# Binder mutants against a bacterial GDP-mannose pyrophosphatase

Target, GDP-mannose pyrophosphatase: MAPDIRTTATRIVYENRWMRVREDAIERRDGSQGIYGVVEKTDFAVIAPIDDGLIHLVEQYRYPVQGRYWELPQGSWEDAPGTDPLELARAELREETGLTAQTMLHVGHLYECYGYSTQGYHIYLARGLRPGKAQRESTEQDMVSRAFPVEEALAMISDGLIKDAATVAALGLLRLKGLM

Starting binder: EEPDYDKLIEVYRWAKERYAEQGRALYGFDPDDPDMRAKAAELGVDLSDYDERTLARAAARYLESQ

Co-folded model of the target and the binder:
């Protein structure tokens, strides 16, 4: 099977603990040549913790955009690629909010920015929530967790207070599937 | 003991109206908001006595009543 675009060479142009950036030489179907920059990152999990018409969000500072915003609990384990997305989701929910859930429904998988990145995320709906102590990492010391009426969280999206595309997409997908 | 939802709802309703008077929207029950704490105290309520789910429930009940 011949792909629409063929890779003819690859090199890593930048790498750190969280990502690799490669530049591929490519050949298109008409034989024309080009390059493609690709950011490689491991998948993350996004968790929608929803019980009794309430949703739990976290607020944190996002360095690349220099702002604090509300978002669904989410995260990845760069040191343990290939970890079961469900185990990752449970861990991130507990770490960021202190919550555990009786059920974790896999809702879907989306790509973050597939025009230039390999990274995707798995979306889980968490129900039967039980409180506990959050165990935030040193890089999450500014993080705040709060419960909101679901309808107010949706209004925060429409009013621009939530700017995390993964959060908007996850909640949108839940609404489209009739899960919220 | 059951939360006093009537008073919590009144705090939230008051806060919504106060924010609207200032041209602002309020999202969620923030127990650390000094104005909400002061209003709660007027009603004999200490917001620190309630967990986040209880406060969010009061906000949700207010919204359902609209």
């Amino acid at each position: 099977m011949a792909p629409d675009i063929r890779t003819t060479a690859t090199r890593i142009v930048y790498e750190n603990r969280w990502m690799r950036v490669r530049e591929d030489a490519i050949e298109r179907r008409d034989g024309s040549q080009g390059i493609y920059g690709v950011v490689e990152k491991t998948d993350f999990a996004v968790i929608a913790p929803i019980d009794d018409g309430l949703i739990h969000l976290v607020e944190q500072y996002r360095y690349p955009v220099q702002g604090r915003y509300w978002e669904l609990p989410q995260g990845s384990w760069e040191d343990a690629p290939g970890t079961d997305p469900l185990e990752l989701a449970r861990a991130e929910l507990r770490e960021e909010t202190g919550l555990t859930a009786q059920t974790m429904l896999h809702v879907g998988h989306l790509y973050e920015c597939y025009g230039y990145s390999t990274q995707g995320y798995h979306i889980y709906l968490a129900r039967g929530l039980r409180p506990g102590k959050a165990q935030r990492e040193s890089t999450e010391q500014d993080m705040v967790s709060r419960a909101f009426p679901v309808e107010e969280a949706l209004a925060m999206i429409s009013d621009g207070l939530i700017k995390d595309a993964a959060t908007v997409a996850a909640l949108g997908l839940l609404r489209l599937k009739g899960l919220m | 003991e059951e939360p006093d939802y009537d008073k919590l709802i009144e705090v939230y309703r008051w806060a919504k109206e106060r924010y609207a008077e200032q041209g602002r929207a309020l999202y969620g029950f923030d127990p650390d908001d000094p104005d909400m704490r002061a209003k709660a105290a007027e009603l004999g309520v200490d917001l620190s006595d309630y967990d986040e789910r209880t406060l969010a429930r009061a906000a949700a009940r207010y919204l359902e009543s609209q």

Every structure and binding outcome here is a computational prediction, and none comes from an assay.

## Mutant 1

Does E52D make the starting design a weaker binder? No, it is predicted to be a stronger one.

In the binder's third helix, E52 lies against the target's R146 and A147 and hydrogen-bonds to its H56 and the A147 backbone. Aspartate keeps the R146 packing and the backbone bond but gives up the rest. The shorter acid may fit more comfortably, though the contacts do not explain the gain. E52D is carried forward.

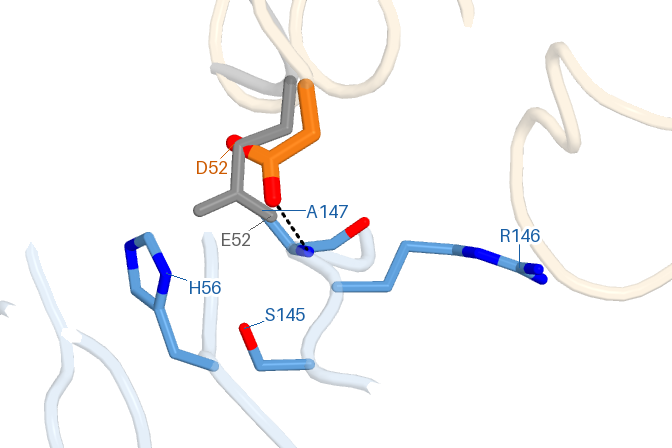
E52D beside target H56, S145, R146 and A147, with the old side chain gray, the new one orange and target residues blue. Each close-up shows one of several predicted models, with close polar atoms joined by dashes; the description keeps to bonds found in a majority of the models.

## Mutant 2

If the budget covers only mutants that improve binding, does A56L qualify? It doesn't; predicted binding falls sharply.

The binder's A56, in helix 3, nestles against the target's strand residues L54, A147 and F148. With leucine, no reliable bound structure emerges. The likely reason is that a space suited to a methyl group cannot take a branched side chain. Alanine stays.

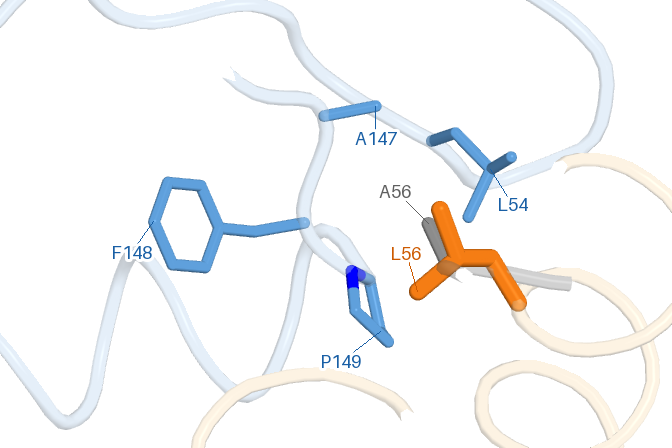
A56L with target L54, A147, F148 and P149.

## Mutant 3

True or false: G28L with R53Y would boost affinity. True, computed affinity goes up.

In the binder's loop, G28 makes a backbone hydrogen bond to target E152, whereas L28 rests on target R146 and F148. In helix 3, R53 only grazes the target, while Y53 lies against its L54 and H56 and hydrogen-bonds to its D52.

Target R146 also changes salt-bridge partner, from binder D30 to binder D52, which loses its bond to the target's A147 backbone. Binder Y27 gains contact with target E152. Covering more nonpolar surface plausibly helps, but neither replacement can be credited alone. Both are kept.

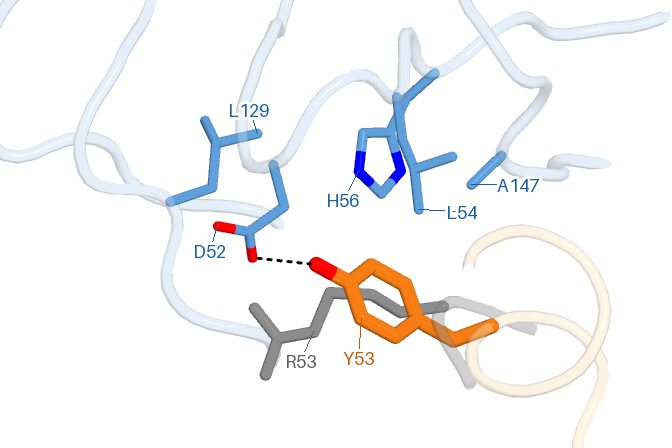
R53Y with target D52, L54, H56, L129 and A147.

## Mutant 4

Should I expect I9V with L28F to leave binding intact, or change it? Expect a change for the worse.

Binder position 9, in helix 1, has no lasting contact with the target as either residue. F28 meets target R146 and F148, just as leucine does. However, binder Y27 loses contact with target E152, and binder D52 loses its salt bridge to target R146. The ring may shift its neighbors, but the two replacements cannot be separated here. Neither is kept.

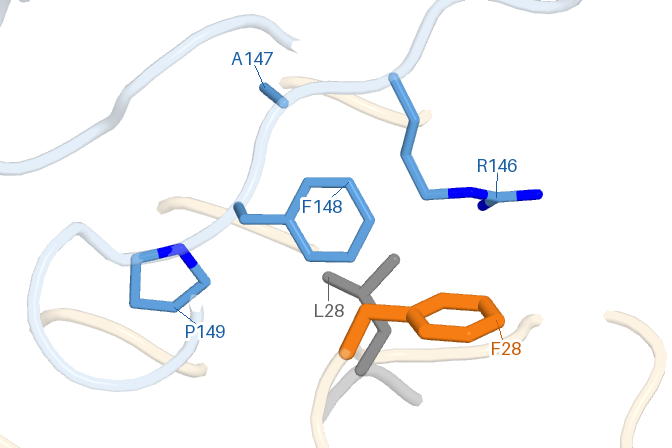
L28F with target R146, A147, F148 and P149.

## Mutant 5

Would L28F with P31L strengthen the binder's grip? No, modelled binding stays roughly where it was.

F28 again rests on target R146 and F148, and binder loop position 31 makes no consistent contact before or after. The contact from binder Y27 to target E152 disappears, as does the hydrogen bond from binder Y53 to target D52, without an evident net cost. Mutant 3 remains the best design so far.

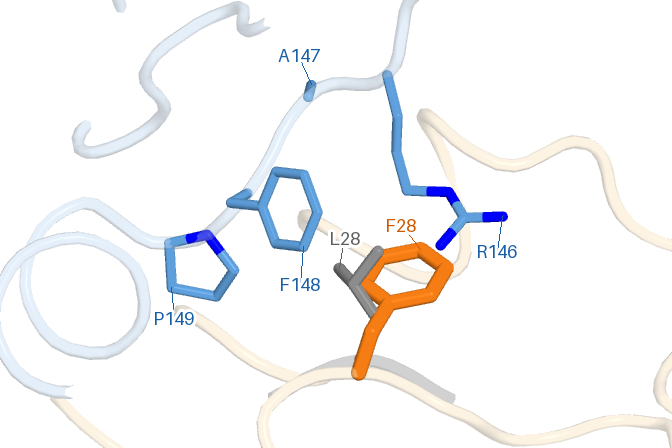
L28F beside target R146, A147, F148 and P149.

## Mutant 6

Is L28F on its own bad news for binding? Yes, predicted binding suffers.

The ring reaches no target residues beyond leucine's R146 and F148, and binder Y27 again parts from target E152. Leucine's smaller, more flexible shape seems to fit better. P31L may have offset this cost in mutant 5, though the contacts do not show how. L28 stays.

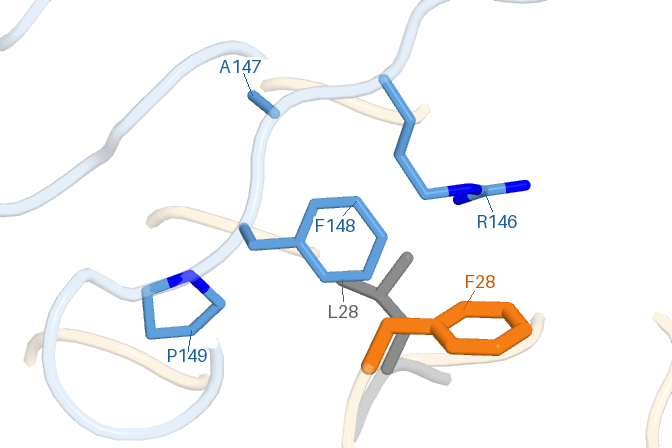
L28F next to target residues R146 through P149.

## Mutant 7

Does A25G with Y27F make this a weaker binder? Yes, it is predicted to be weaker.

The binder's Y27 lies along a target helix, touching E152, A155 and M156 plus the nearby loop residue L161, and hydrogen-bonds to D159. Phenylalanine keeps the packing but has no hydroxyl for that bond. In the same binder loop, G25 loses alanine's faint contact with target D159. The missing bond or a floppier loop could be responsible. Both replacements are dropped.

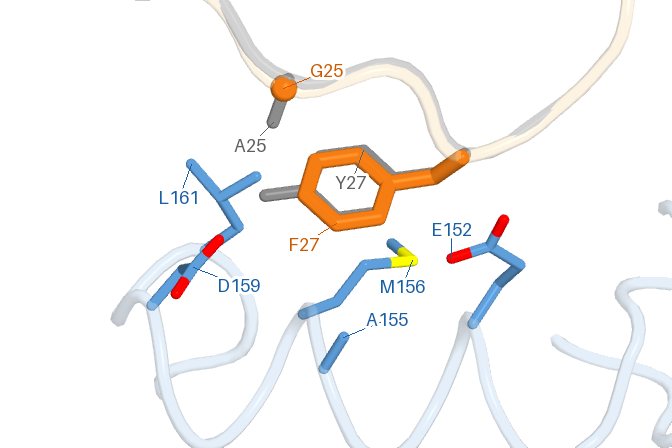
Y27F and A25G with target E152, A155, M156, D159 and L161.

## Mutant 8

With room only for improvements, does D52W with Y53L qualify? It qualifies; computed binding goes up.

The binder's D52 trades its salt bridge with target R146 for tryptophan packing against the same residue. A broad aromatic ring suits arginine's flat, positively charged end. Binder L53 only brushes target L54, H56 and A147, giving up tyrosine's closer packing and its bond to target D52.

Binder A59 gains contact with target P149, while binder Y27 loses contact with target E152. Tryptophan is an appealing explanation, but its effect is not isolated. This pair becomes the best design so far.

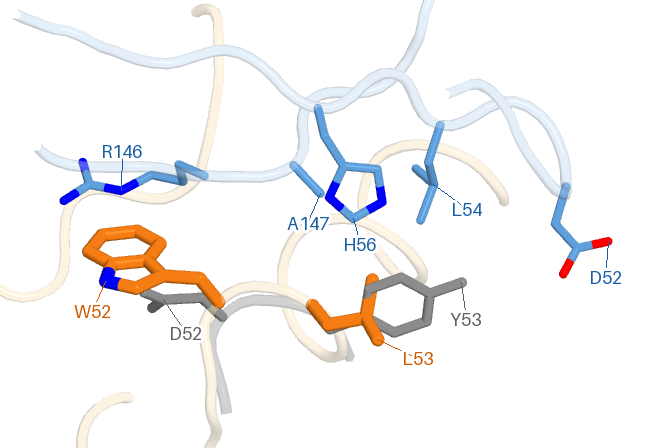
Y53L and D52W with target D52, L54, H56, R146 and A147.

## Mutant 9

True or false: L28R would raise affinity. False; predicted affinity drops steeply.

The binder's R28 still touches target F148, but leucine's packing on target R146 gives way to two positive charges close together. Repulsion, along with the lost nonpolar contact, probably accounts for the drop. Leucine is retained.

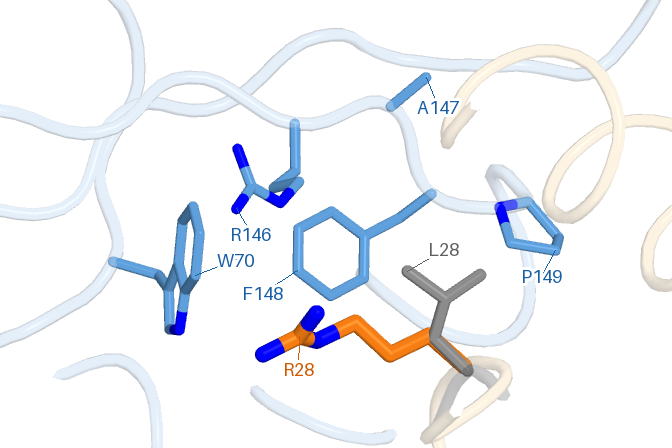
L28R with target W70, R146, A147, F148 and P149.

## Mutant 10

Should I expect A25E with Y27W to preserve binding, or change it? Expect a large change for the worse.

The binder's A25 sits at the edge of target D159, and its Y27 bonds to that acid while covering target A155, M156 and L161. The mutant has no trustworthy bound arrangement, so new contacts cannot be assigned. Glutamate might repel D159, or tryptophan might be too bulky for tyrosine's place. Neither is kept.

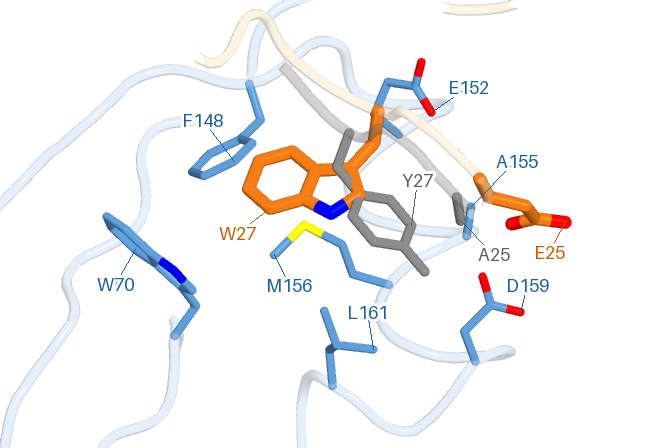
Y27W and A25E, overlaid on the earlier design's pose, with target F148, E152, A155, M156, D159 and L161.

## Mutant 11

Would L28D with W52P tighten the grip on the target? No, the modelled grip is far weaker.

Neither new residue stays in contact with the target, so binder positions 28 and 52 no longer cover target R146 and F148. Binder Y27 moves onto target F148 and E152, bonding to the latter through its backbone. Meanwhile, the binder's first helix loses both links to target E152, a hydrogen bond from Y12 and a salt bridge from K16. Binder A59 also leaves target P149.

Aspartate offers little nonpolar surface and proline may disturb helix 3, so either could contribute. The pair is discarded.

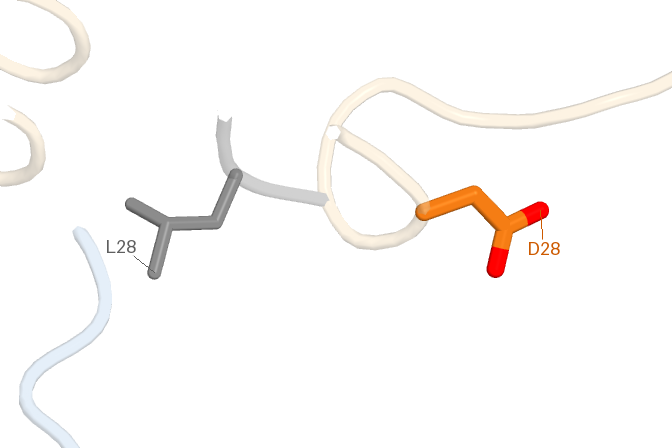
L28D, with the old binder overlaid on the new pose and no target residue near enough to draw.

## Mutant 12

Is R57Y with A60Y bad news for binding? Yes, predicted binding suffers badly.

Both sit in the binder's third helix. Y57 presses on target L54, which arginine only skims. Y60 spreads from alanine's partner, target P149, to target D52, G53 and L54, while binder A59 loses contact with P149. Despite the added contacts, the large rings may prop the helix away from its close fit. Neither is carried forward.

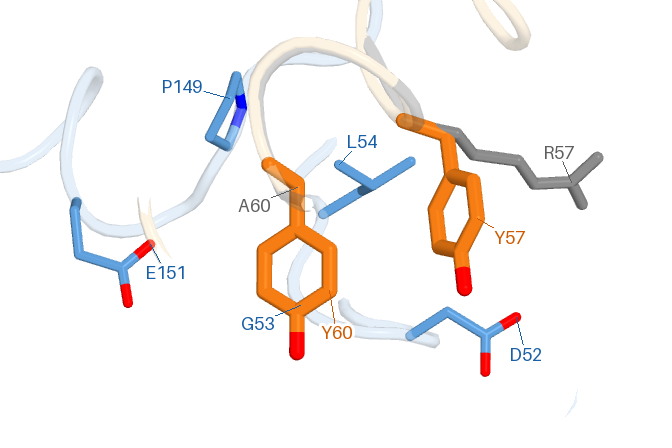
A60Y and R57Y with target D52, G53, L54, P149 and E151.

## Mutant 13

Does L28D with W52E weaken the binder? Yes, computed binding is much weaker.

Two acids might seem to suit target R146, yet neither forms a salt bridge with it. Binder E52 merely lies against it, and binder D28 has no stable contact. As in mutant 11, binder Y12 and K16 let go of target E152, and binder Y27 moves onto target F148. The backbones of binder L26 and Y27 now bond to E152.

The recurring rearrangement suggests that L28 helps position the loop, although L28D is never tested alone. Mutant 8 remains the best design so far.

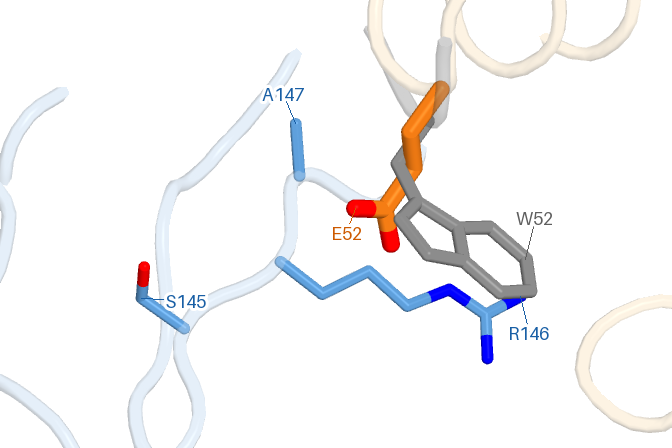
W52E with target S145, R146 and A147.

## Mutant 14

If only better binders make the budget, does L63H qualify? It doesn't; predicted binding goes down a long way.

Late in helix 3, the binder's L63 lies against target P149, E151 and E152. Histidine keeps those partners and adds a hydrogen bond to E152, while binder A60 gains contact with target L54. The new bond apparently cannot repay the cost of putting a polar ring where leucine covers the proline and the glutamates' carbon chains. L63 stays.

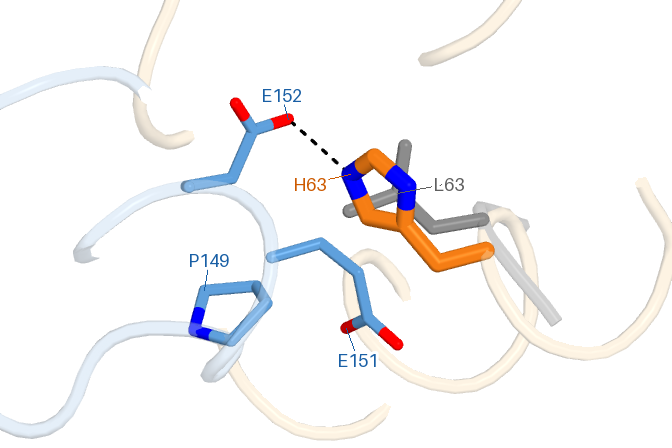
L63H with target P149, E151 and E152.

## Mutant 15

True or false: Y27H with A59V would boost affinity. False; modelled affinity falls sharply.

Binder H27 hydrogen-bonds to target E152 and D159 and still touches A155 and M156, but no longer reaches L161. Binder Y12 loses its own bond to target E152. In helix 3, V59 meets target P149 as alanine does. Reduced coverage by the smaller ring, or crowding by valine, could explain the loss. Both are rejected.

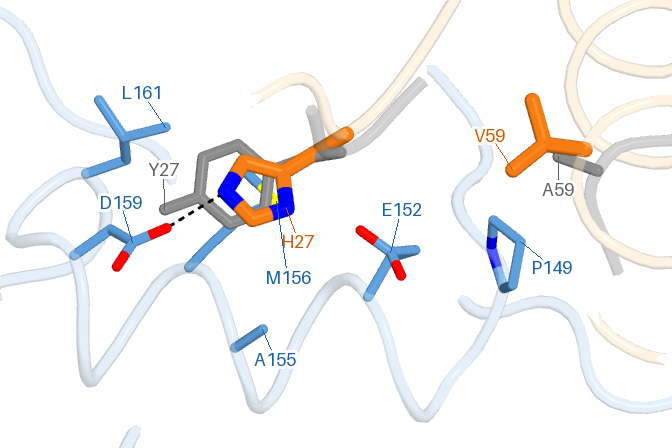
Y27H and A59V with target P149, E152, A155, M156, D159 and L161.

## Mutant 16

Should I expect A25K with W52Q to leave binding intact? No, the prediction is a change for the worse.

Binder K25 turns a glancing contact with target D159 into a salt bridge. Binder Q52 stays against target R146 and adds a hydrogen bond to the A147 backbone, while binder A59 loses contact with target P149. The new polar links, which compete with water, may be worth less than tryptophan's broad face, but either replacement could be at fault. Neither is kept.

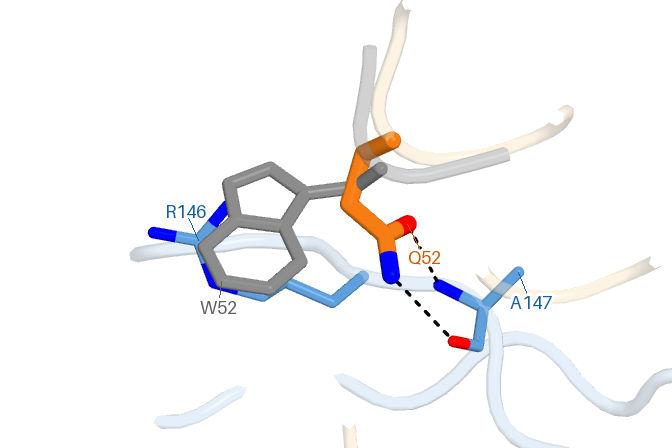
W52Q with target R146 and A147.

## Mutant 17

Would L26P strengthen the binder's hold? No, it greatly weakens the predicted hold.

Binder loop position 26 makes only marginal contact with target E152 as either residue. The visible change is two residues along, where binder L28 loses its packing on target R146. Proline restricts the backbone and removes an amide hydrogen, so it probably distorts the loop. L26 is retained.

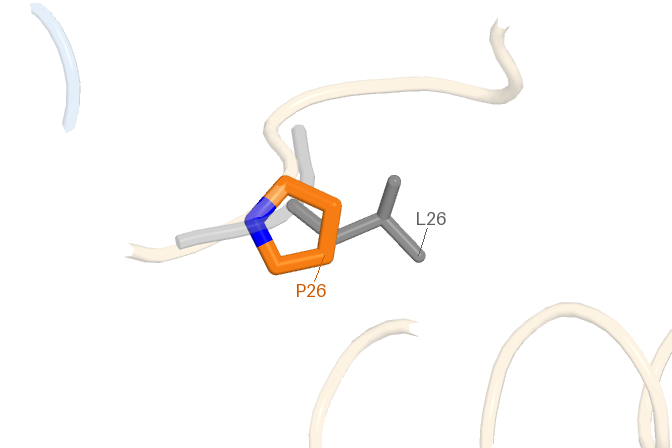
L26P, with no target residue close enough to be drawn.

## Mutant 18

Is L53S with L63N bad news for binding? Yes, computed binding suffers greatly.

Binder S53 loses leucine's light contacts with target L54, H56 and A147. Binder N63 still touches target E151 and hydrogen-bonds to E152, but leaves P149, while binder A60 gains contact with target L54. The result echoes L63H and fits a preference for a nonpolar residue at 63, though serine may share the blame. Both are dropped.

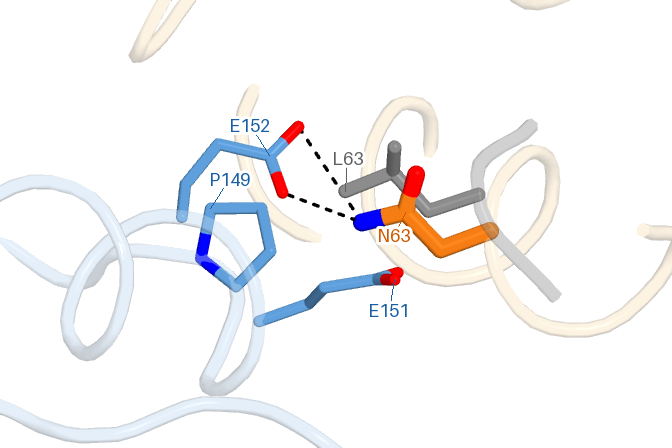
L63N with target P149, E151 and E152.

## The best design overall

Mutant 8 is the best design, with a confidently modelled interface and far better predicted binding than the start. Its net replacements are G28L, E52W and R53L.

Final binder: EEPDYDKLIEVYRWAKERYAEQGRALYLFDPDDPDMRAKAAELGVDLSDYDWLTLARAAARYLESQ

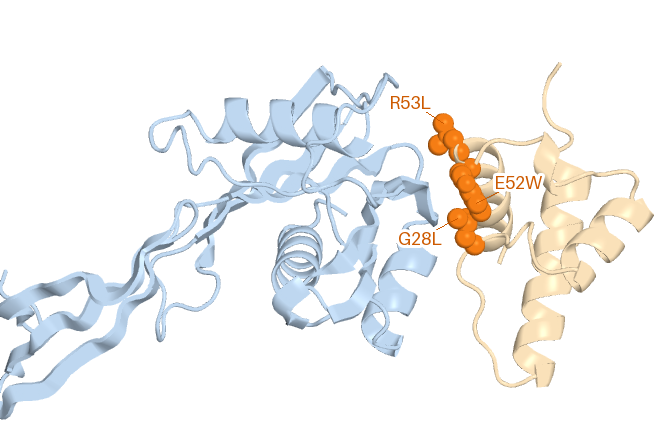
The final complex, with the target pale blue, the binder pale orange and side chains that differ from the start as orange spheres.

## What this target wants

The predictions favor nonpolar cover for the target's strands. Binder L28 lies on target R146 and F148, and binder W52 also meets R146, although tryptophan's benefit is seen only alongside Y53L. Small side chains appear to suit the face of helix 3, with binder A56 against target L54 and A147, and binder A59 and A60 against target P149. Binder L63 extends that cover to target E151 and E152.

On the target's helix, the predictions favor binder Y27, whose ring covers A155, M156 and neighboring L161 while its hydroxyl bonds to D159. Binder Y12 and K16 supply a hydrogen bond and a salt bridge to target E152, though neither is tested by replacement.

Single replacements argue against leucine at binder position 56, arginine or phenylalanine at 28, proline at 26 and histidine at 63. Paired replacements suggest, less firmly, avoiding aspartate at 28, substitutes for Y27 and added bulk at 57, 59 or 60. Across these mutants, predicted binding tends to favor a close nonpolar fit over extra hydrogen bonds or salt bridges.